Scientist: The target is a DUF1893 domain-containing protein from Prevotellaceae: MDKLISMLGHDGCRGVMRSPGGKTIVFRRRGVVDLFDAVTSHPDLTQGASVADKVIGLGAAFLLVKGGVAEVYAEVISQPAVSKLQDAGISLSYGKTVEHIINREGTGICPVEQLTSTAQSADEAWKLIKEFIKRNS

The starting nanobody, numbered sequentially, is: EVQLVESGGGQVETGGSLRLSCQASGSTIKINLRAWFRQRPGKEREFVATIFFRAGLTTYGSSVKGRFTISRDNAKSTVYLQMNSLKPEDTAVYYCYAFLPGPESWGQGTQVTVSS

This is the structural model for those sequences.
């Protein structure tokens, strides 16, 4: 985990995942896009993986649960995300908690945080995020 | 350190069943996740099934969902893979996996061969 945390200091690294086989995938795009792609297209890499990320909200937490991620570090994490990861039994450490993730524009709560707030399962949250990404691409 | 030993592999006919076992020994108290992976001939290692110990959450690869069941016996530090309705495509070396803080642990693998 310490090596993954050190990688968060590198330019363009928003998050990083190390698979059980030792492959490292850097998350560079905003929001949950890279994590969503990993969980959707590469379950062989996400199941049992370790993830370090700068900012984890509830949407990312649902994706980490769906992906079967074993260990997570977040620099900043929302309270709903803490609860979701702990309930799943994922090993969690973090620098700081916040009540909600705020969008970059400062106009309100992150859209994915809002969208997934009512989801009853990781699969439901994944479907909501899939449609969100499709509409905003 | 944790050692993982798989057993229960072998040869079985199409439609048959096998039960794999993976016993953990050593410092097992910190294990929160156990899993099965497999490597089919000429393919990359692929995910089969995962179990989180605290939550009891299980997840399956799409090609085995509904046919395979991961389970545990905490008293024996053992995880099982019940494989039903086996197909020739399930022929592979099956590896058990344990996540640990620090170095991950893998078993040595057990061969499963499904004949037509």
């Amino acid at each position: 985990m310490d090596k993954l945390i050190s990688m968060l200091g590198h330019d363009g690294c928003r998050g990083v995942m190390r698979s059980p086989g030792g492959k490292t995938i850097v998350f560079r795009r905003r929001g949950v896009v890279d994590l969503f792609d990993a969980v959707t297209s590469h379950p062989d890499l996400t199941q049992g993986a370790s993830v370090a990320d700068k900012v984890i909200g509830l949407g990312a937490a649902f994706l980490l649960v769906k992906g079967g991620v074993a260990e997570v570090y977040a620099e900043v994490i929302s309270q709903p995300a803490v609860s979701k990861l702990q309930d799943a039994g994922i090993s969690l450490s973090y620098g700081k908690t916040v009540e909600h993730i705020i969008n970059r524009e400062g106009t309100g709560i992150c859209p994915v945080e809002q969208l997934t707030s009512t989801a009853q399962s990781a699969d439901e949250a994944w479907k909501l995020i899939k449609e969100f990404i499709k509409r905003n691409s | 350190e944790v050692q993982l030993v798989e057993s229960g592999g072998g040869q079985v006919e199409t439609g048959g069943s096998l039960r794999l076992s993976c016993q953990a020994s050593g410092s097992t108290i910190k294990i929160n996740l156990r899993a099965w992976f497999r490597q089919r001939p000429g393919k990359e290692r692929e995910f089969v099934a995962t179990i989180f110990f605290r939550a009891g959450l299980t997840t399956y690869g799409s090609s085995v969902k509904g046919r395979f069941t991961i389970s545990r016996d905490n008293a024996k530090s053992t995880v099982y893979l019940q494989m039903n309705s086996l197909k020739p495509e399930d022929t592979a070396v099956y590896y058990c996996y344990a996540f640990l803080p620090g170095p991950e642990s893998w078993g040595q693998g057990t061969q499963v061969t499904v004949s037509s």

Colleague: All structures and binding effects here are predicted, not measured.

Scientist: What do p.Leu33Asn, p.Ala55Phe and p.Glu104Tyr do together?

Colleague: The variant ranks far worse, and the model cannot place it reliably. Originally, Leu33 rests on target Gly48 and Ala70, Ala55 on target Ala88, and Glu104 on target Pro20. Lost nonpolar contact or added bulk could be responsible, but no mutation can be singled out.

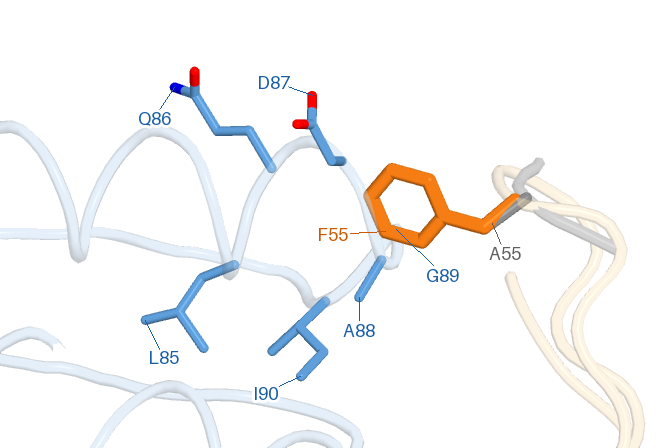
The mutation p.Ala55Phe, overlaid on the earlier pose near target Leu85 to Ile90, with the old side chain gray, the new orange and the target blue. These views use one predicted model apiece and draw its polar contacts as dashes; the description keeps to bonds found in a majority of the models.

Scientist: And p.Tyr97Lys, in CDR3?

Colleague: It is predicted to bind far worse, with no dependable pose. Tyr97 lies against target Pro20 and hydrogen-bonds to the target's Gly48 backbone. A flexible, charged lysine probably cannot replace a flat ring against proline.

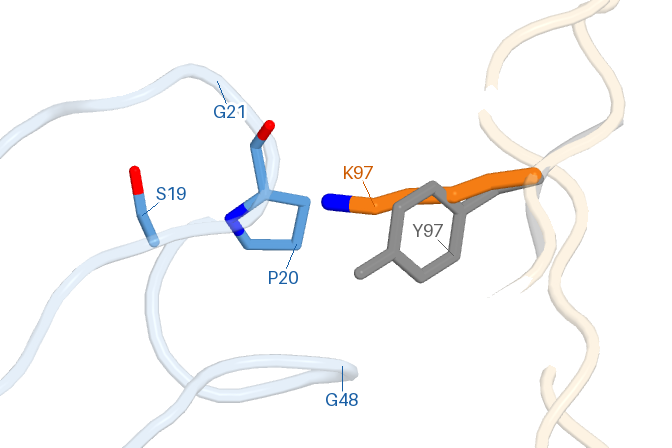
The mutation p.Tyr97Lys, overlaid on the earlier pose near target Pro20 and Gly48.

Scientist: What about p.Arg54Lys, in CDR2?

Colleague: This ranks better and becomes the baseline. Arginine has no persistent contact, whereas lysine hydrogen-bonds to the backbone of target Gln86 and touches Gly89, which the binder's Phe52 releases. The compact amine may suit this helix end better.

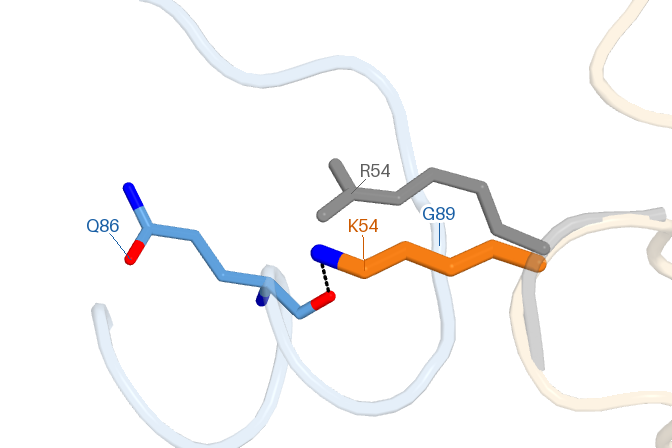
The mutation p.Arg54Lys with target Gln86 and Gly89.

Scientist: How does p.Phe52Leu fare in that loop?

Colleague: The modelled interaction gets stronger, so it is kept. Phenylalanine sits on target Gly68 and Ile90, while leucine only grazes Ala88 and Ile90. The binder's Lys54 now reaches target Ala88, though the contacts don't clearly explain the gain.

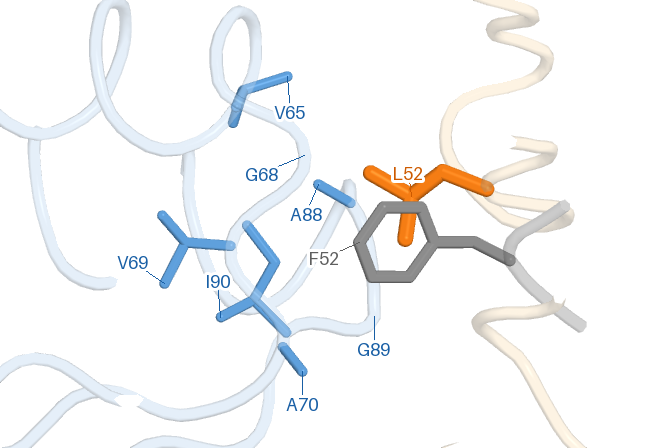
The mutation p.Phe52Leu near target Gly68, Ala88 and Ile90.

Scientist: Suppose we combine p.Leu33Phe, p.Leu52Phe and p.Glu104Ser?

Colleague: That is superior by the score, and all three carry forward. Phe33 covers target Gly48 and Ala70 as leucine did, Phe52 regains target Gly68 and Ile90, and Ser104 gives up a faint touch on target Pro20. Binder Thr50 settles against target Gln47, while binder Asn32 and Lys54 leave target Ala88. This variant alone can't apportion credit.

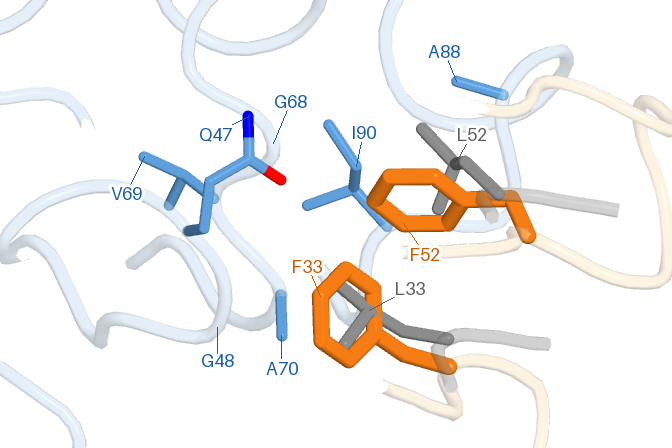
The mutations p.Leu33Phe and p.Leu52Phe near target Gly48, Gly68, Ala70 and Ile90.

Scientist: What happens with p.Leu57Asp?

Colleague: It is far less likely to bind, by the model, and its placement is uncertain. This CDR2 leucine only brushes target Val65 and Ala88, but a carboxylate beside those nonpolar groups may lose water without gaining a partner.

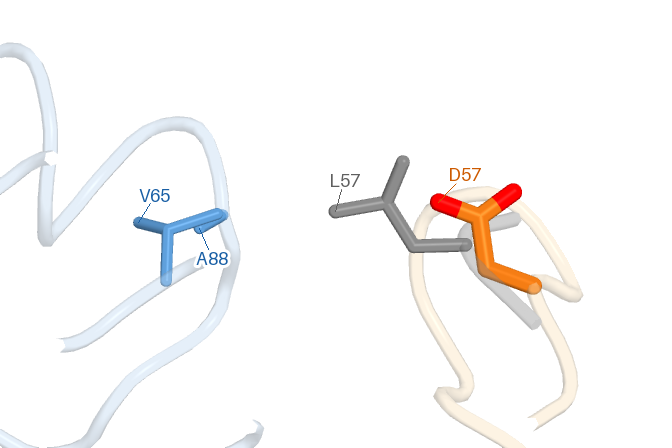
The mutation p.Leu57Asp near target Val65 and Ala88.

Scientist: And next door, p.Thr58Ile?

Colleague: It is predicted to bind better and becomes the baseline. Neither side chain holds a contact with the target. Framework Glu46 now meets target Asp44, but their like charges make that an unconvincing explanation. The effect may be indirect, through the shape of CDR2.

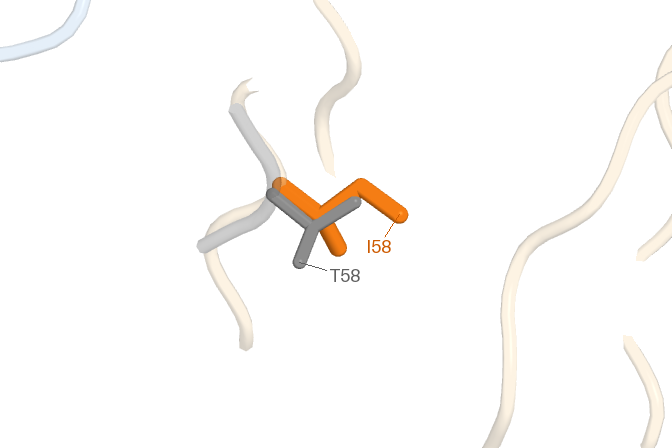
The mutation p.Thr58Ile, with no target residue close enough to draw.

Scientist: What does reverting CDR1 with p.Phe33Leu show?

Colleague: The variant ranks worse, so Phe33 stays. Both residues touch target Gly48 and Ala70, but with leucine, binder Glu46, Thr50 and Phe52 lose packing against target Asp44, Gln47 and Ala70, respectively. The broader ring seems to help seat the surrounding interface.

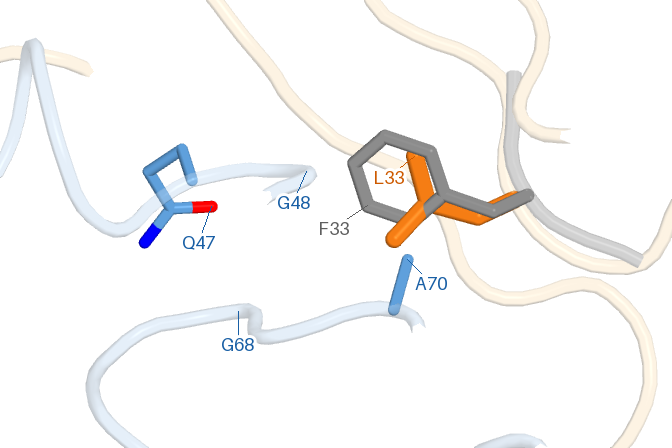
The mutation p.Phe33Leu near target Gly48 and Ala70.

Scientist: And the reversion p.Lys54Arg?

Colleague: Predicted binding is weaker. Arginine loses the hydrogen bond to the target's Gln86 backbone and only skims Gly89. Both side chains are positive, so lysine's advantage probably comes from geometry.

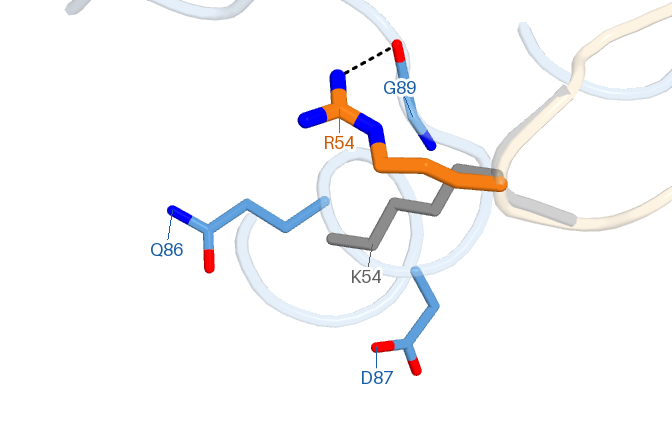
The mutation p.Lys54Arg near target Gln86 and Gly89.

Scientist: How about p.Ala55Thr?

Colleague: It is far inferior by the score. Threonine keeps alanine's contact with target Ala88 and adds a hydrogen bond to its backbone. However, binder Lys54 loses target Gln86 and Gly89, and binder Phe52 trades target Gly68 for Gly89. The branched side chain apparently displaces its neighbours.

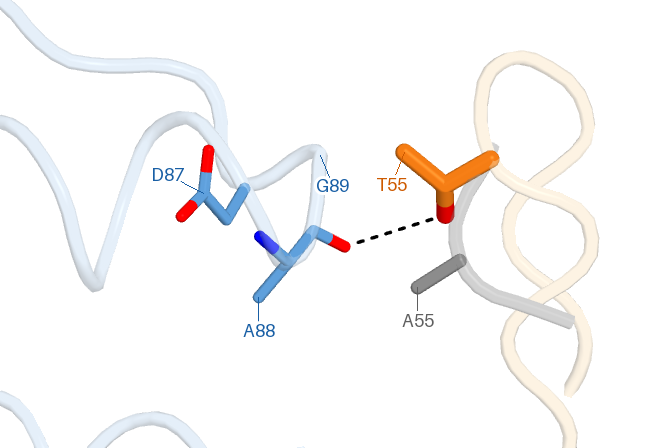
The mutation p.Ala55Thr beside target Asp87, Ala88 and Gly89.

Scientist: What does p.Phe52Asn do?

Colleague: The modelled interaction gets weaker. The ring's packing on target Gly68, Ala70 and Ile90 gives way to a hydrogen bond with the Ala88 backbone. Binder Asn32, Phe33 and Lys54 pick up contacts, but framework Phe47 loses its backbone bond to target Asp44. A small amide likely covers this nonpolar patch poorly.

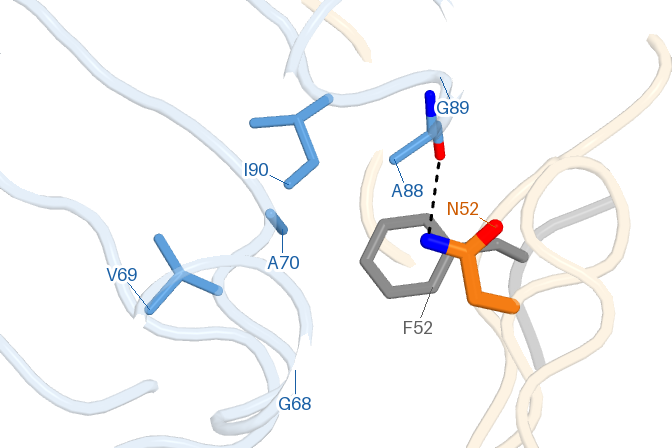
The mutation p.Phe52Asn near target Gly68, Ala70, Ala88 and Ile90.

Scientist: And p.Thr59Arg?

Colleague: That ranks far worse, and no convincing complex emerges. Thr59, in CDR2, fits against target Gln47. Arginine may be too long here, or be repelled by nearby target Lys66.

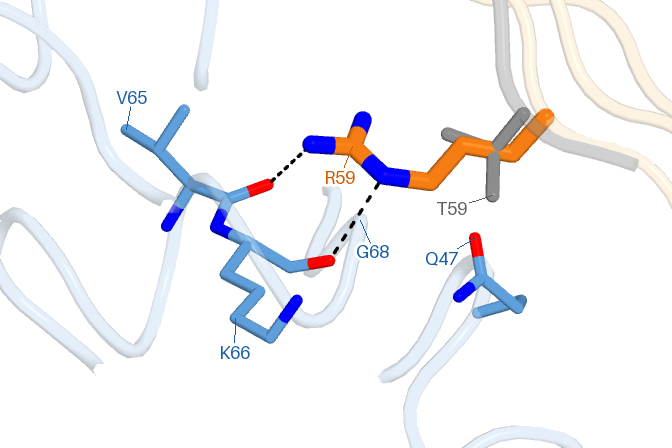
The mutation p.Thr59Arg near target Gln47, Val65 and Lys66.

Scientist: What about p.Phe33Leu, p.Leu57Ile and p.Phe99Val together?

Colleague: They are predicted to bind far worse. Leu33 and Ile57 keep their predecessors' contacts, but Val99 in CDR3 retains only target Ala70, losing Glu71. Binder Asn32 gains a bond to the target's Ala70 backbone, while framework Phe47 loses target Pro43 and its bond to Asp44. Leu33 alone costs less, so the other mutations probably add to the loss.

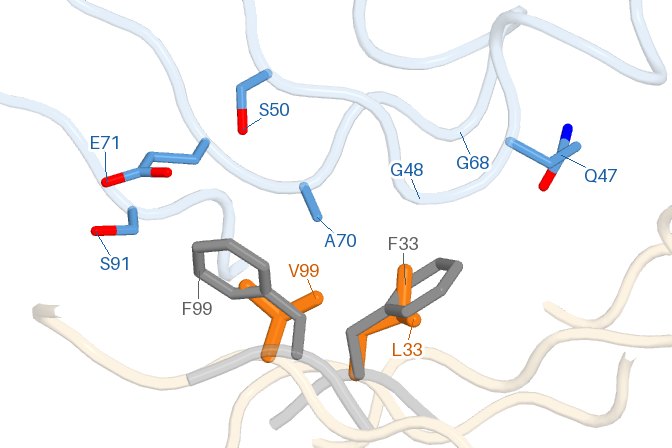
The mutations p.Phe33Leu and p.Phe99Val near target Gly48, Ala70 and Glu71.

Scientist: How does p.Phe52Met compare?

Colleague: By the model, it is less likely to bind. Methionine keeps target Ile90 and reaches Ala88, but leaves Gly68 and Ala70. Binder Asn32, Phe33 and Lys54 gain contacts, as with asparagine. In this baseline, the flat ring seems to fit better than a flexible nonpolar chain.

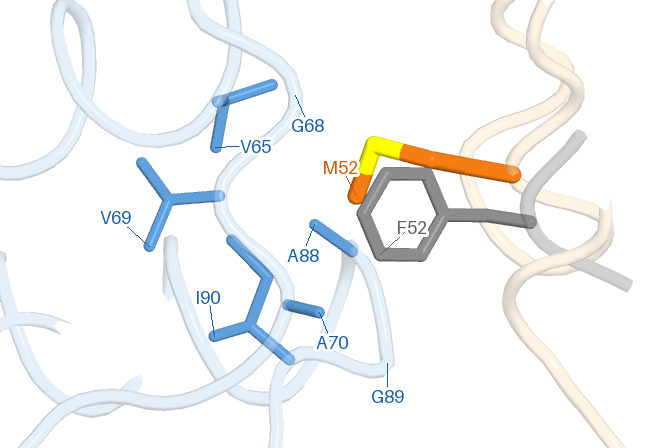
The mutation p.Phe52Met near target Gly68, Ala70, Ala88 and Ile90.

Scientist: And p.Lys54Arg with p.Thr59Asn and p.Phe99Tyr?

Colleague: The combination ranks far worse. Arg54 again loses the hydrogen bond to target Gln86. Asn59 still touches target Gln47, and Tyr99 keeps target Ala70 and Glu71 while adding a hydrogen bond to the latter. Arginine is unfavorable alone, but the contacts don't explain the larger drop.

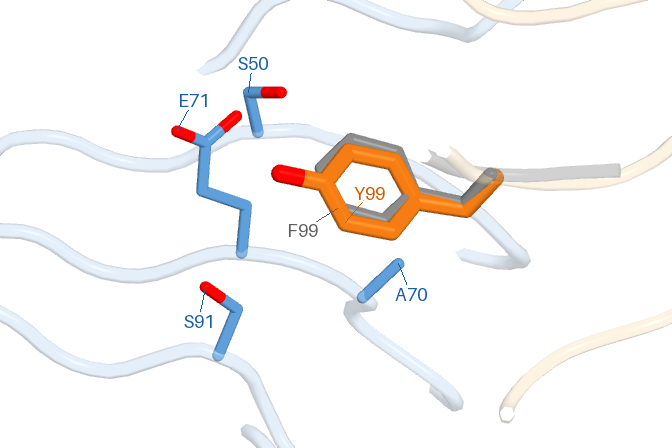
The mutation p.Phe99Tyr near target Ser50, Ala70, Glu71 and Ser91.

Scientist: What does adding a hydroxyl with p.Phe33Tyr do?

Colleague: The modelled interaction becomes much weaker. Tyrosine still covers target Gly48 and Ala70, and adds hydrogen bonds to Gln47 and the Gly48 backbone. The contacts don't account for this; perhaps burying the hydroxyl costs more than those bonds return.

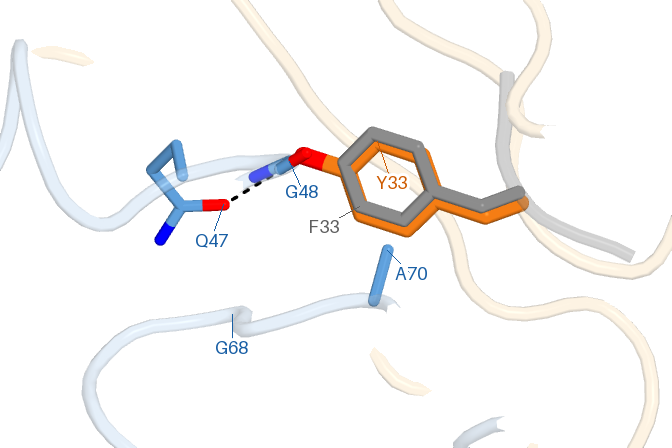
The mutation p.Phe33Tyr near target Gln47, Gly48 and Ala70.

Scientist: How about p.Phe52Thr?

Colleague: By the score it is far inferior, without a trustworthy pose. Short, branched threonine probably cannot span target Gly68, Ala70 and Ile90 as the ring does. Polarity alone seems insufficient as a reason, since asparagine costs less.

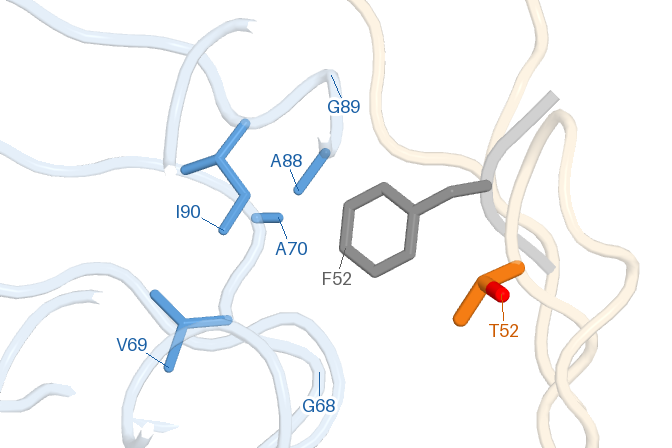
The mutation p.Phe52Thr near target Gly68, Ala70 and Ile90.

Scientist: And p.Tyr97Arg?

Colleague: It is predicted to bind far worse, and the model settles on no clear arrangement. In this baseline, Tyr97 rests on target Pro20. As with lysine, a long positive side chain appears to be a poor substitute for that ring.

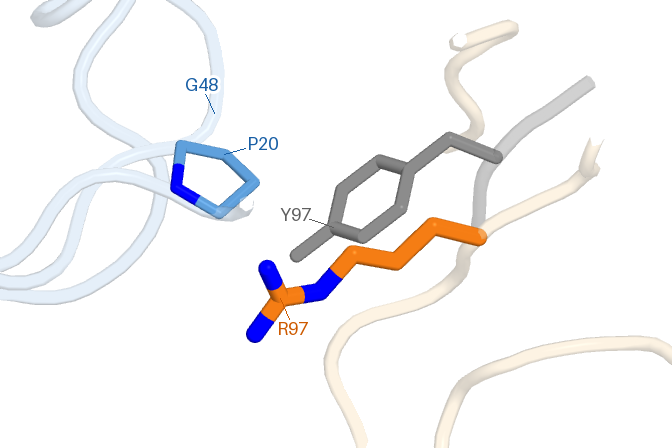
The mutation p.Tyr97Arg near target Pro20 and Gly48.

Scientist: Which design comes out best overall?

Colleague: The one carrying p.Leu33Phe, p.Arg54Lys, p.Thr58Ile and p.Glu104Ser, with Phe52 restored. It ranks far better than the start, and its predicted interface is confident.

Its sequence is: EVQLVESGGGQVETGGSLRLSCQASGSTIKINFRAWFRQRPGKEREFVATIFFKAGLITYGSSVKGRFTISRDNAKSTVYLQMNSLKPEDTAVYYCYAFLPGPSSWGQGTQVTVSS

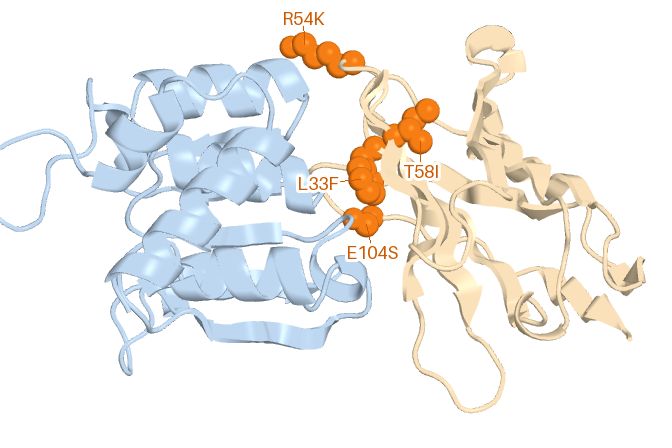
The final complex, with the target pale blue, the binder pale orange and side chains that differ from the start as orange spheres.

Scientist: So what does this target want from a binder?

Colleague: The predictions favor rings over its small loop residues: binder Phe33 on target Gly48 and Ala70, Phe52 on target Gly68, Ala70 and Ile90, and Tyr97 on target Pro20. Leucine at 52 is preferred in an earlier background containing Leu33, so that choice may depend on its neighbours. Binder Phe99 on target Ala70 and Glu71, framework Phe47 around target Asp44, and framework Trp106 on target Pro20 also contribute contacts, though none is changed alone.

In CDR2, the model favors lysine at 54 for the target's Gln86 backbone, a small alanine at 55, nonpolar leucine at 57, isoleucine at 58, and threonine at 59, which joins Thr50 against target Gln47. It disfavors aspartate at 57, arginine at 54 or 59, positive charge at 97, and small polar residues or methionine at 52. Extra hydrogen bonds are no guarantee: Tyr33 and Thr55 both add them, yet are predicted to bind far worse.